# Reshaping a minibinder for an anti-sigma factor antagonist

The starting design is a 92-residue minibinder that lays its β-sheet across a mostly helical face of an anti-sigma factor antagonist from Fodinicola.

Target: MTDAPHSPRLDAPDSGIGGSGLAVAVAEDSPRLAVVTVSGELDMATEPQFSAEVGAQLPPGREILVVLDLDGVSFMGSAGLKALVELQQLADRHGARLRLVLGQSPTGRLLELTGLRTTFALFETVEEARKAA

Starting design: MIVKRINKNGDYFVADSEDYLLLGFLEGDDIDVFVMDRNGKILEKVELEKEEYEDYGLYVIDIDDDNVIILPADSVSKEEAIEIAKKYKLKR

Modelled complex:
């Protein structure tokens, strides 16, 4: 008999990488530093989850650094790009700092094509993003 | 002059000027425009309904059910924008 009560929940969805979905994982390194790791496709269907989960790390009145690791993002549509711009605007309003790690994702090319590379604080690795002044 | 062919179903456009970069996102007939300076700083967000396009300085012309051409009004007259859009209606 195979059905342990907790195993099915661990096979649940948002922690696993599906072919067309989005996974977001938050690691709170300290009260002032969170690393948010994103994988999958960032499009109109998944953007609401992305915005909600990253935005939750950018509350008003806290001086927090959020490192957003996009290396696992396989596709970014215009909805995802809009969400990034809105999150940067939100971070600015709330006095937080948002740092992006692009890795192998298509996000870097999209930012270059749109002229937005200077809008964001871009880093090659999560470790560099954690340590930069 | 920059001519942009844009899908209304969640596409975007960039309009570049000497002092500003405009990044626009279409959601049907609504356009959210982010205005940035040349250093990349986000200066404002402007939400435009269809009736506000021309006053803001944009000609937005349907080329088919799903696509538009967007032209800055400081670059062309309205009549020129319409003629340009006709050329894009024939492109497939």
């Amino acid at each position: 008999m195979t059905d342990a009560p907790h195993s099915p929940r661990l096979d649940a969805p948002d922690s696993g990488i599906g072919g067309s979905g989005l996974a977001v994982a938050v690691a709170e390194d300290s009260p002032r530093l969170a690393v948010v790791t994103v994988s999958g496709e960032l499009d109109m269907a998944t953007e609401p989850q992305f915005s909600a989960e990253v935005g939750a790390q950018l509350p008003p009145g806290r001086e927090i650094l959020v490192v957003l690791d996009l290396d696992g993002v396989s596709f970014m549509g215009s909805a995802g790009l809009k969400a990034l711009v809105e999150l940067q605007q939100l971070a600015d309003r709330h006095g937080a700092r948002l740092r992006l790690v692009l890795g192998q994702s298509p996000t870097g090319r999209l930012l270059e094509l749109t002229g937005l590379r200077t809008t964001f604080a871009l880093f090659e690795t999560v470790e560099e993003a954690r340590k930069a002044a | 002059m920059i001519v942009k062919r844009i899908n209304k179903n969640g596409d975007y456009f960039v309009a570049d000027s000497e002092d500003y970069l405009l990044l626009g996102f279409l959601e049907g007939d609504d356009i959210d425009v982010f205005v940035m300076d040349r250093n990349g700083k986000i200066l404002e967000k402007v939400e435009l309904e269809k009736e506000e396009y021309e006053d803001y300085g944009l000609y937005v012309i349907d080329i088919d059910d799903d696509n538009v051409i967007i032209l800055p009004a400081d670059s062309v007259s309205k009549e020129e924008a319409i003629e340009i859009a006709k050329k894009y209606k024939l492109k497939r």

Binder F25 and F34 rest on the target helix carrying S78, L81, K82, V85 and E86, with salt bridges to K82 and E86 alongside. Binder Y12, V14, L23 and M36 cover a neighbouring patch formed by target L110, T114 and L116. All structures and binding changes here are computed predictions, unconfirmed by measurement.

## M36→R

Problem: Binder M36, on strand 3, lies against target L116. What does arginine do here?

Solution: The variant ranks better and becomes the current lead. R36 keeps the L116 contact and adds hydrogen bonds to target T119 and the G115 backbone. Its long stem probably stands in for methionine while its tip anchors to polar groups.

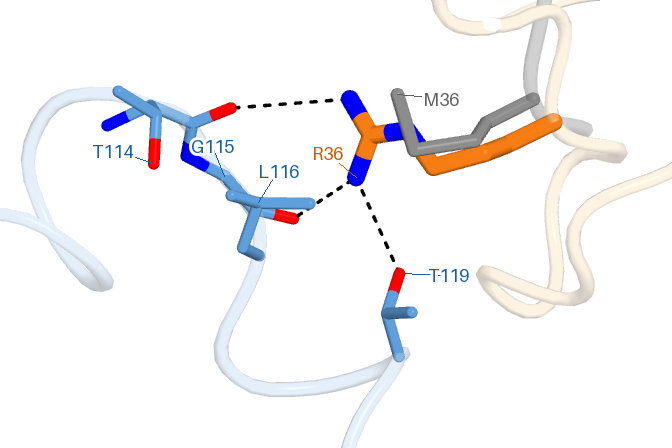
M36→R beside target T114, G115, L116 and T119, with the old side chain gray, the new one orange and target residues blue. Here and below, any dashes link polar atoms that lie close in one sampled model; the text follows the consensus of the predictions, so the two can differ.

## R36→Y

Problem: Binder R36 now engages target G115, L116 and T119. How does tyrosine compare?

Solution: It ranks far worse. The ring touches L116 and T119 but makes none of arginine's hydrogen bonds, and binder G40 loses its backbone bond to T119. Packing alone seems insufficient.

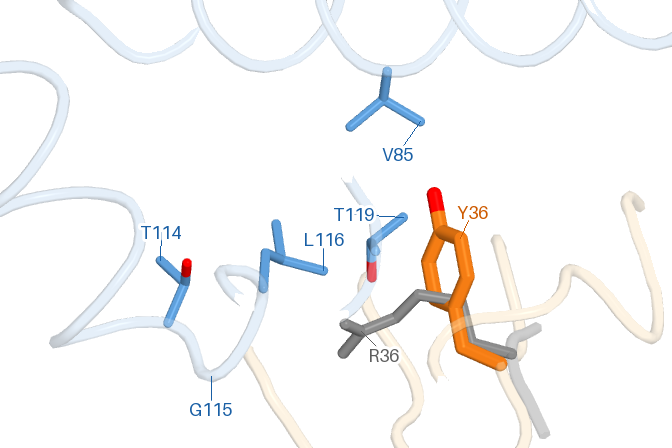
R36→Y beside target V85, T114, G115, L116 and T119.

## F34→L

Problem: Binder F34, on strand 3, covers target K82, V85 and E86. What happens with leucine?

Solution: The substitution is predicted to impair binding greatly. No reliable binding arrangement emerges, perhaps because leucine cannot span the helix surface as the ring does.

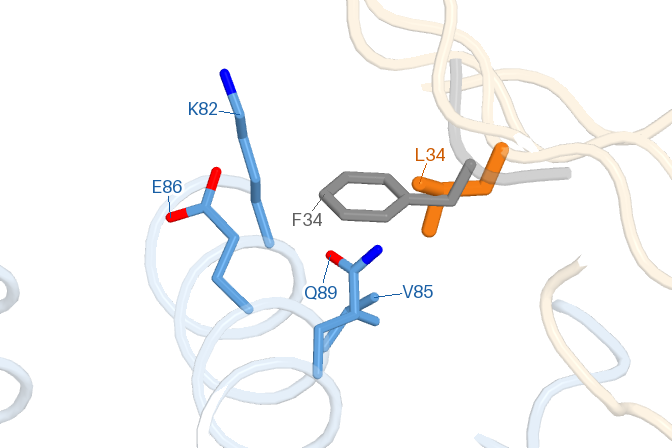
F34→L near target K82, V85, E86 and Q89.

## F25→L

Problem: Binder F25, on strand 2, nestles against target S78, L81 and K82. How does leucine fare here?

Solution: It ranks far worse, and the binder's placement becomes uncertain. Leucine is still hydrophobic, so the ring's size and flatness probably matter.

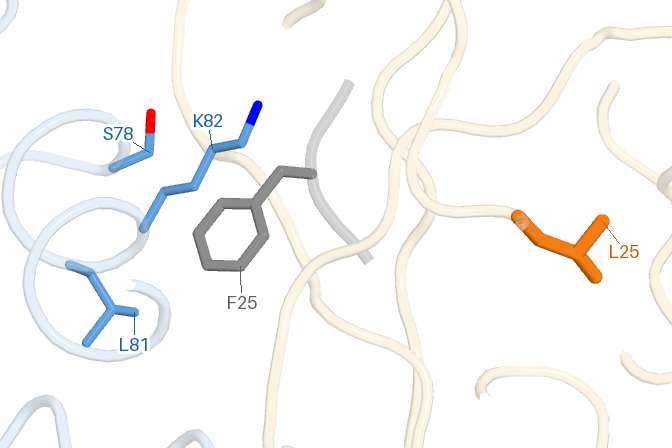
F25→L laid onto the earlier design's pose, near target S78, L81 and K82.

## D32→S

Problem: Binder D32, on strand 3, forms a salt bridge with target K82 and sits near target E86. What does serine change?

Solution: Binding is predicted to improve, and the current lead becomes M36→R + D32→S. Serine hydrogen-bonds to K82, and binder E27 regains a salt bridge to that lysine. The likely benefit is holding K82 without repelling E86.

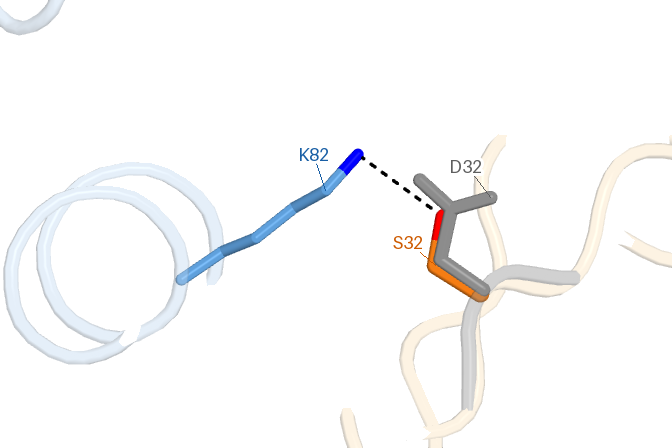
D32→S beside target K82.

## D11→N

Problem: Binder D11, on strand 1, has a backbone hydrogen bond to target S78. What follows from asparagine?

Solution: The variant ranks far worse. N11 only grazes S78, without the bond. The contacts do not explain why changing the side chain disturbs a backbone interaction or costs so much.

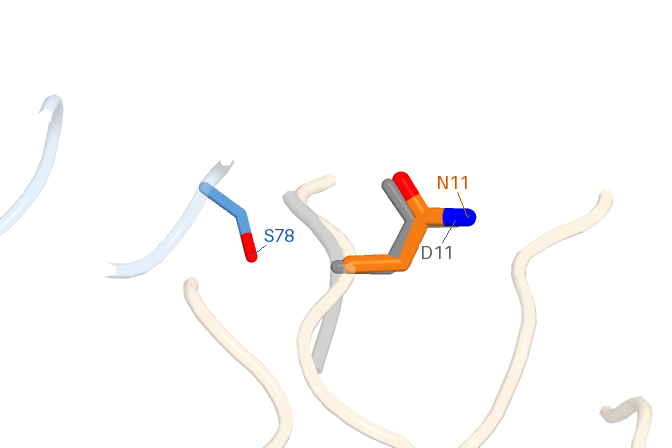
D11→N beside target S78.

## E27→D

Problem: Binder E27, on strand 2, pairs with the charge of target K82. How does aspartate compare?

Solution: It ranks worse. D27 has no lasting contact with the target, and binder D11 loses its bond to target S78. The shorter acid probably cannot reach K82.

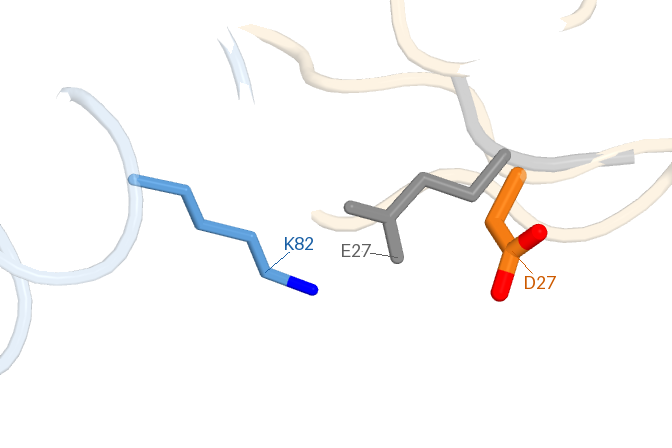
E27→D near target K82.

## R36→K

Problem: Binder R36 lies along target L116 and hydrogen-bonds to G115 and T119. What does lysine do?

Solution: Lysine is predicted to impair binding sharply. It retains the G115 bond and L116 contact but misses T119, suggesting that arginine's branched tip matters beyond its charge.

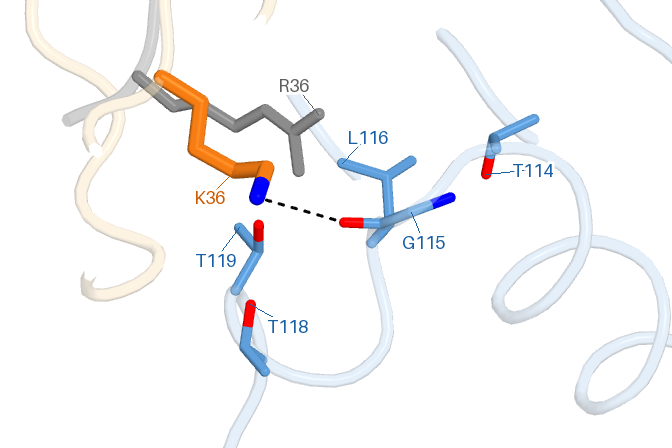
R36→K beside target T114, G115, L116, T118 and T119.

## E44→G

Problem: Binder E44, on strand 4, brushes target Q89. What is the effect of glycine?

Solution: This variant ranks far worse. Contact with Q89 stays marginal and offers no explanation. Glycine's flexibility may destabilize the strand.

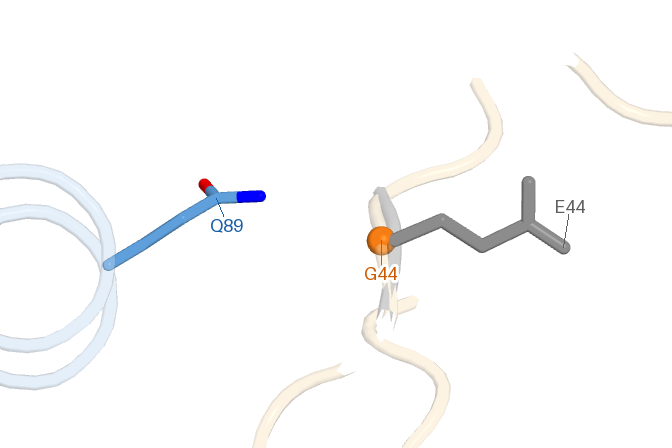
E44→G near target Q89.

## K45→S

Problem: Binder K45, on strand 4, forms a salt bridge with target E86 and sits near target K82. What does serine change?

Solution: Predicted binding is strongly impaired. S45 hydrogen-bonds to target Q89 instead. That bond and relief from K82's like charge apparently cannot repay the lost salt bridge.

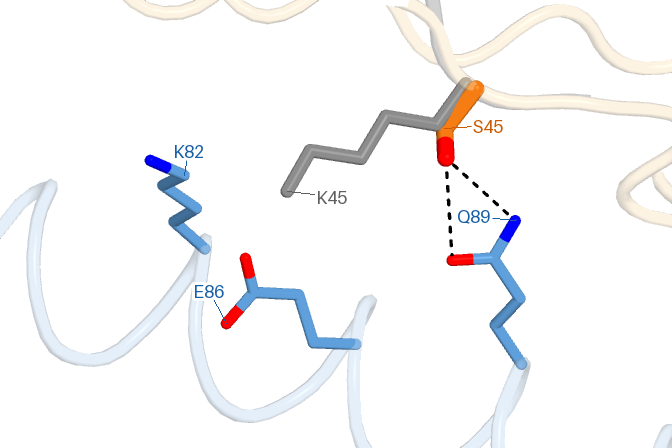
K45→S near target K82, E86 and Q89.

## S32→L

Problem: Binder S32 hydrogen-bonds to target K82. How does leucine fare?

Solution: It ranks far worse. Leucine leans on K82 without a hydrogen bond, and binder F34 loses touch with that lysine. A bulky nonpolar group may push K82 out of position.

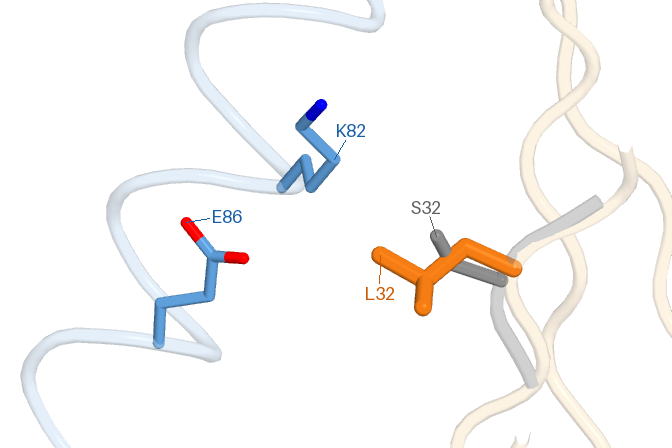
S32→L near target K82 and E86.

## F25→Y

Problem: The ring of binder F25 meets target S78, L81 and K82. What does tyrosine's added hydroxyl do?

Solution: The variant ranks far worse and cannot be placed reliably on the target. Together with the leucine result, this suggests a snug site with little room for a hydroxyl.

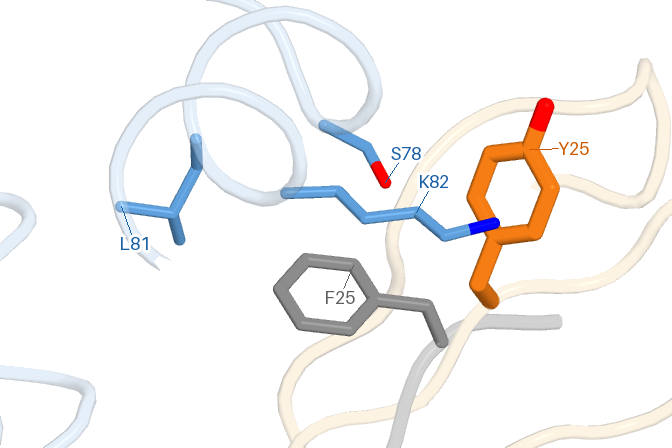
F25→Y laid onto the earlier design's pose, near target S78, L81 and K82.

## R36→Y with S32 in place

Problem: Binder R36 still engages target G115, L116 and T119. How does tyrosine fare now that the current lead carries S32?

Solution: Again it ranks far worse. The ring contacts L116 and T119, and binder L21 reaches G115, but the lost hydrogen bonds from R36 and G40 probably outweigh this packing.

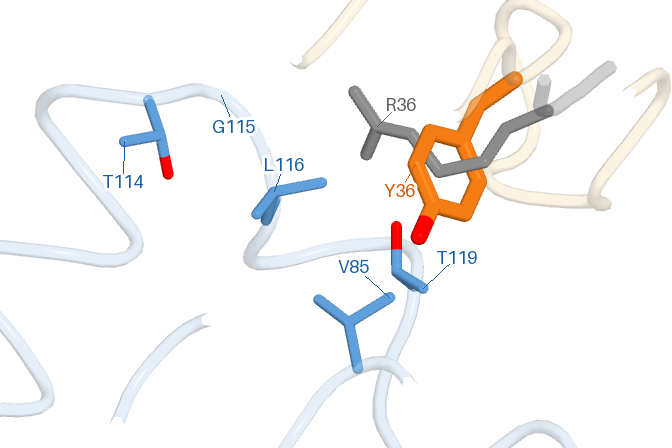
R36→Y near target V85, T114, G115, L116 and T119.

## I42→E

Problem: Binder I42, in a loop, rests against target Q88, Q89 and T119. What happens with glutamate?

Solution: A large impairment of binding is predicted, with no dependable docked structure. Although these neighbours are polar, they seem to favor nonpolar packing over a charge.

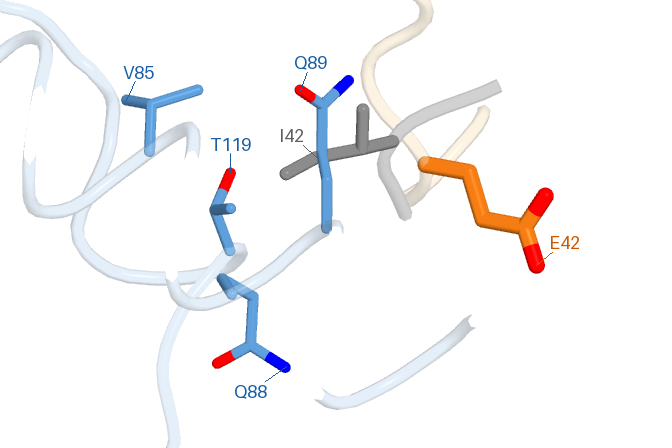
I42→E near target V85, Q88, Q89 and T119.

## E27→P

Problem: Binder E27 reaches from its strand to form a salt bridge with target K82. What does proline do?

Solution: Proline ranks far worse, leaving the binding geometry unresolved. It removes the charge and, lacking a backbone NH, may also disrupt the sheet.

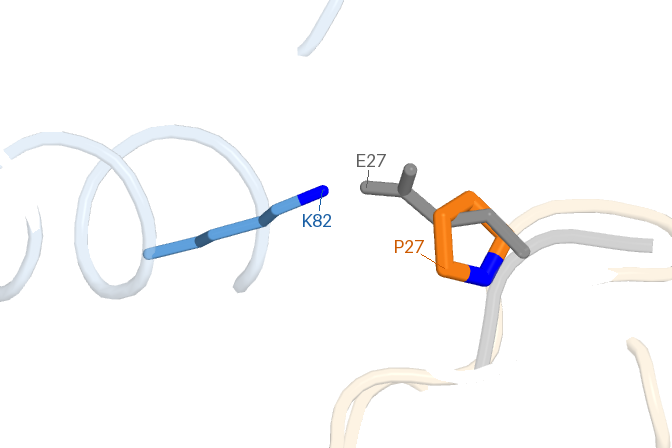
E27→P near target K82.

## S32→E

Problem: Binder S32 meets target K82 through a hydrogen bond. How does glutamate compare?

Solution: It is predicted to impair binding greatly. E32 forms a salt bridge with K82, but binder E27 loses its own, and negative charge returns beside target E86. As with aspartate, repulsion and competition for K82 are the likely costs.

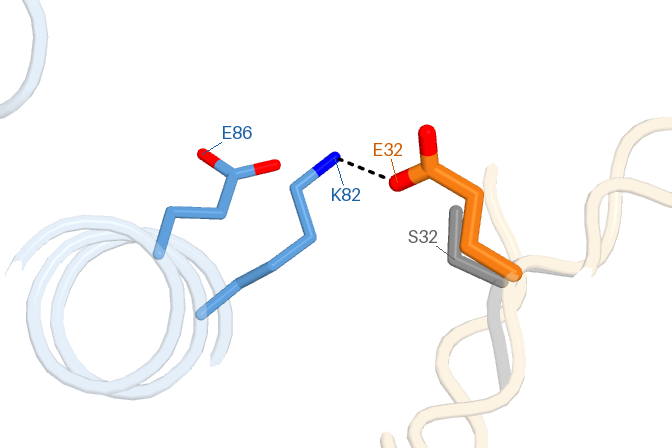
S32→E near target K82 and E86.

## R36→H

Problem: Binder R36 spans target G115, L116 and T119. What follows from histidine?

Solution: The variant ranks far worse. H36 keeps only the L116 contact, although binder N39 gains a backbone bond to target T118. Histidine is probably too short to reproduce arginine's hydrogen bonds.

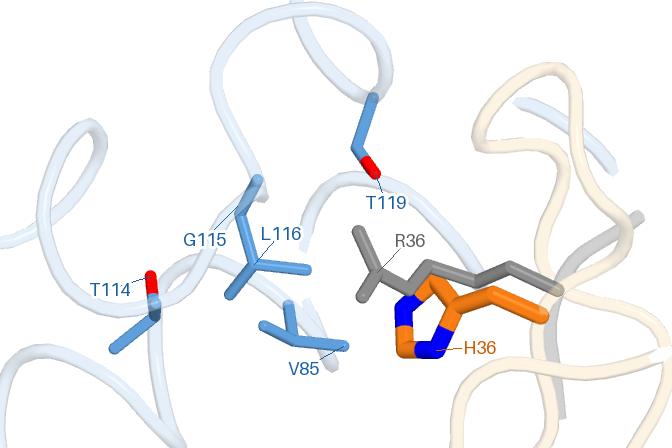
R36→H near target V85, T114, G115, L116 and T119.

## What the target wants from a binder

The best design is M36→R + D32→S, which ranks far better than the start and has a confidently predicted interface.

Final design: MIVKRINKNGDYFVADSEDYLLLGFLEGDDISVFVRDRNGKILEKVELEKEEYEDYGLYVIDIDDDNVIILPADSVSKEEAIEIAKKYKLKR

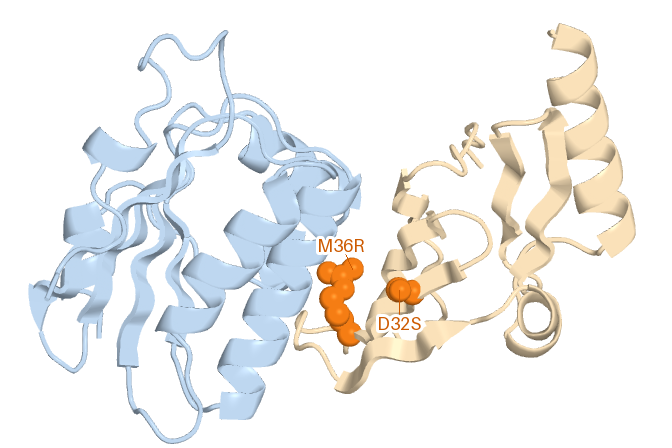
The final complex, with the target pale blue, the binder pale orange and the substituted side chains R36 and S32 as orange spheres.

The predictions favor phenylalanines at binder positions 25 and 34 against the target helix, with nonpolar I42 beside target Q88, Q89 and T119. At position 36 they favor arginine, the only residue tried that hydrogen-bonds to both target G115 and T119 while covering L116. Binder Y12, V14 and L23 cover the patch around target T114, though no variant tests them.

Around target K82 and E86, the favored binder residues are a long acid at 27, a small neutral hydrogen-bonding residue at 32 and lysine at 45. The predictions argue against acid or bulk at 32, an acid at 42, and glycine at 44 or proline at 27 within the strands. They also favor keeping binder D11 and E44, which appear to matter more than their sparse contacts suggest.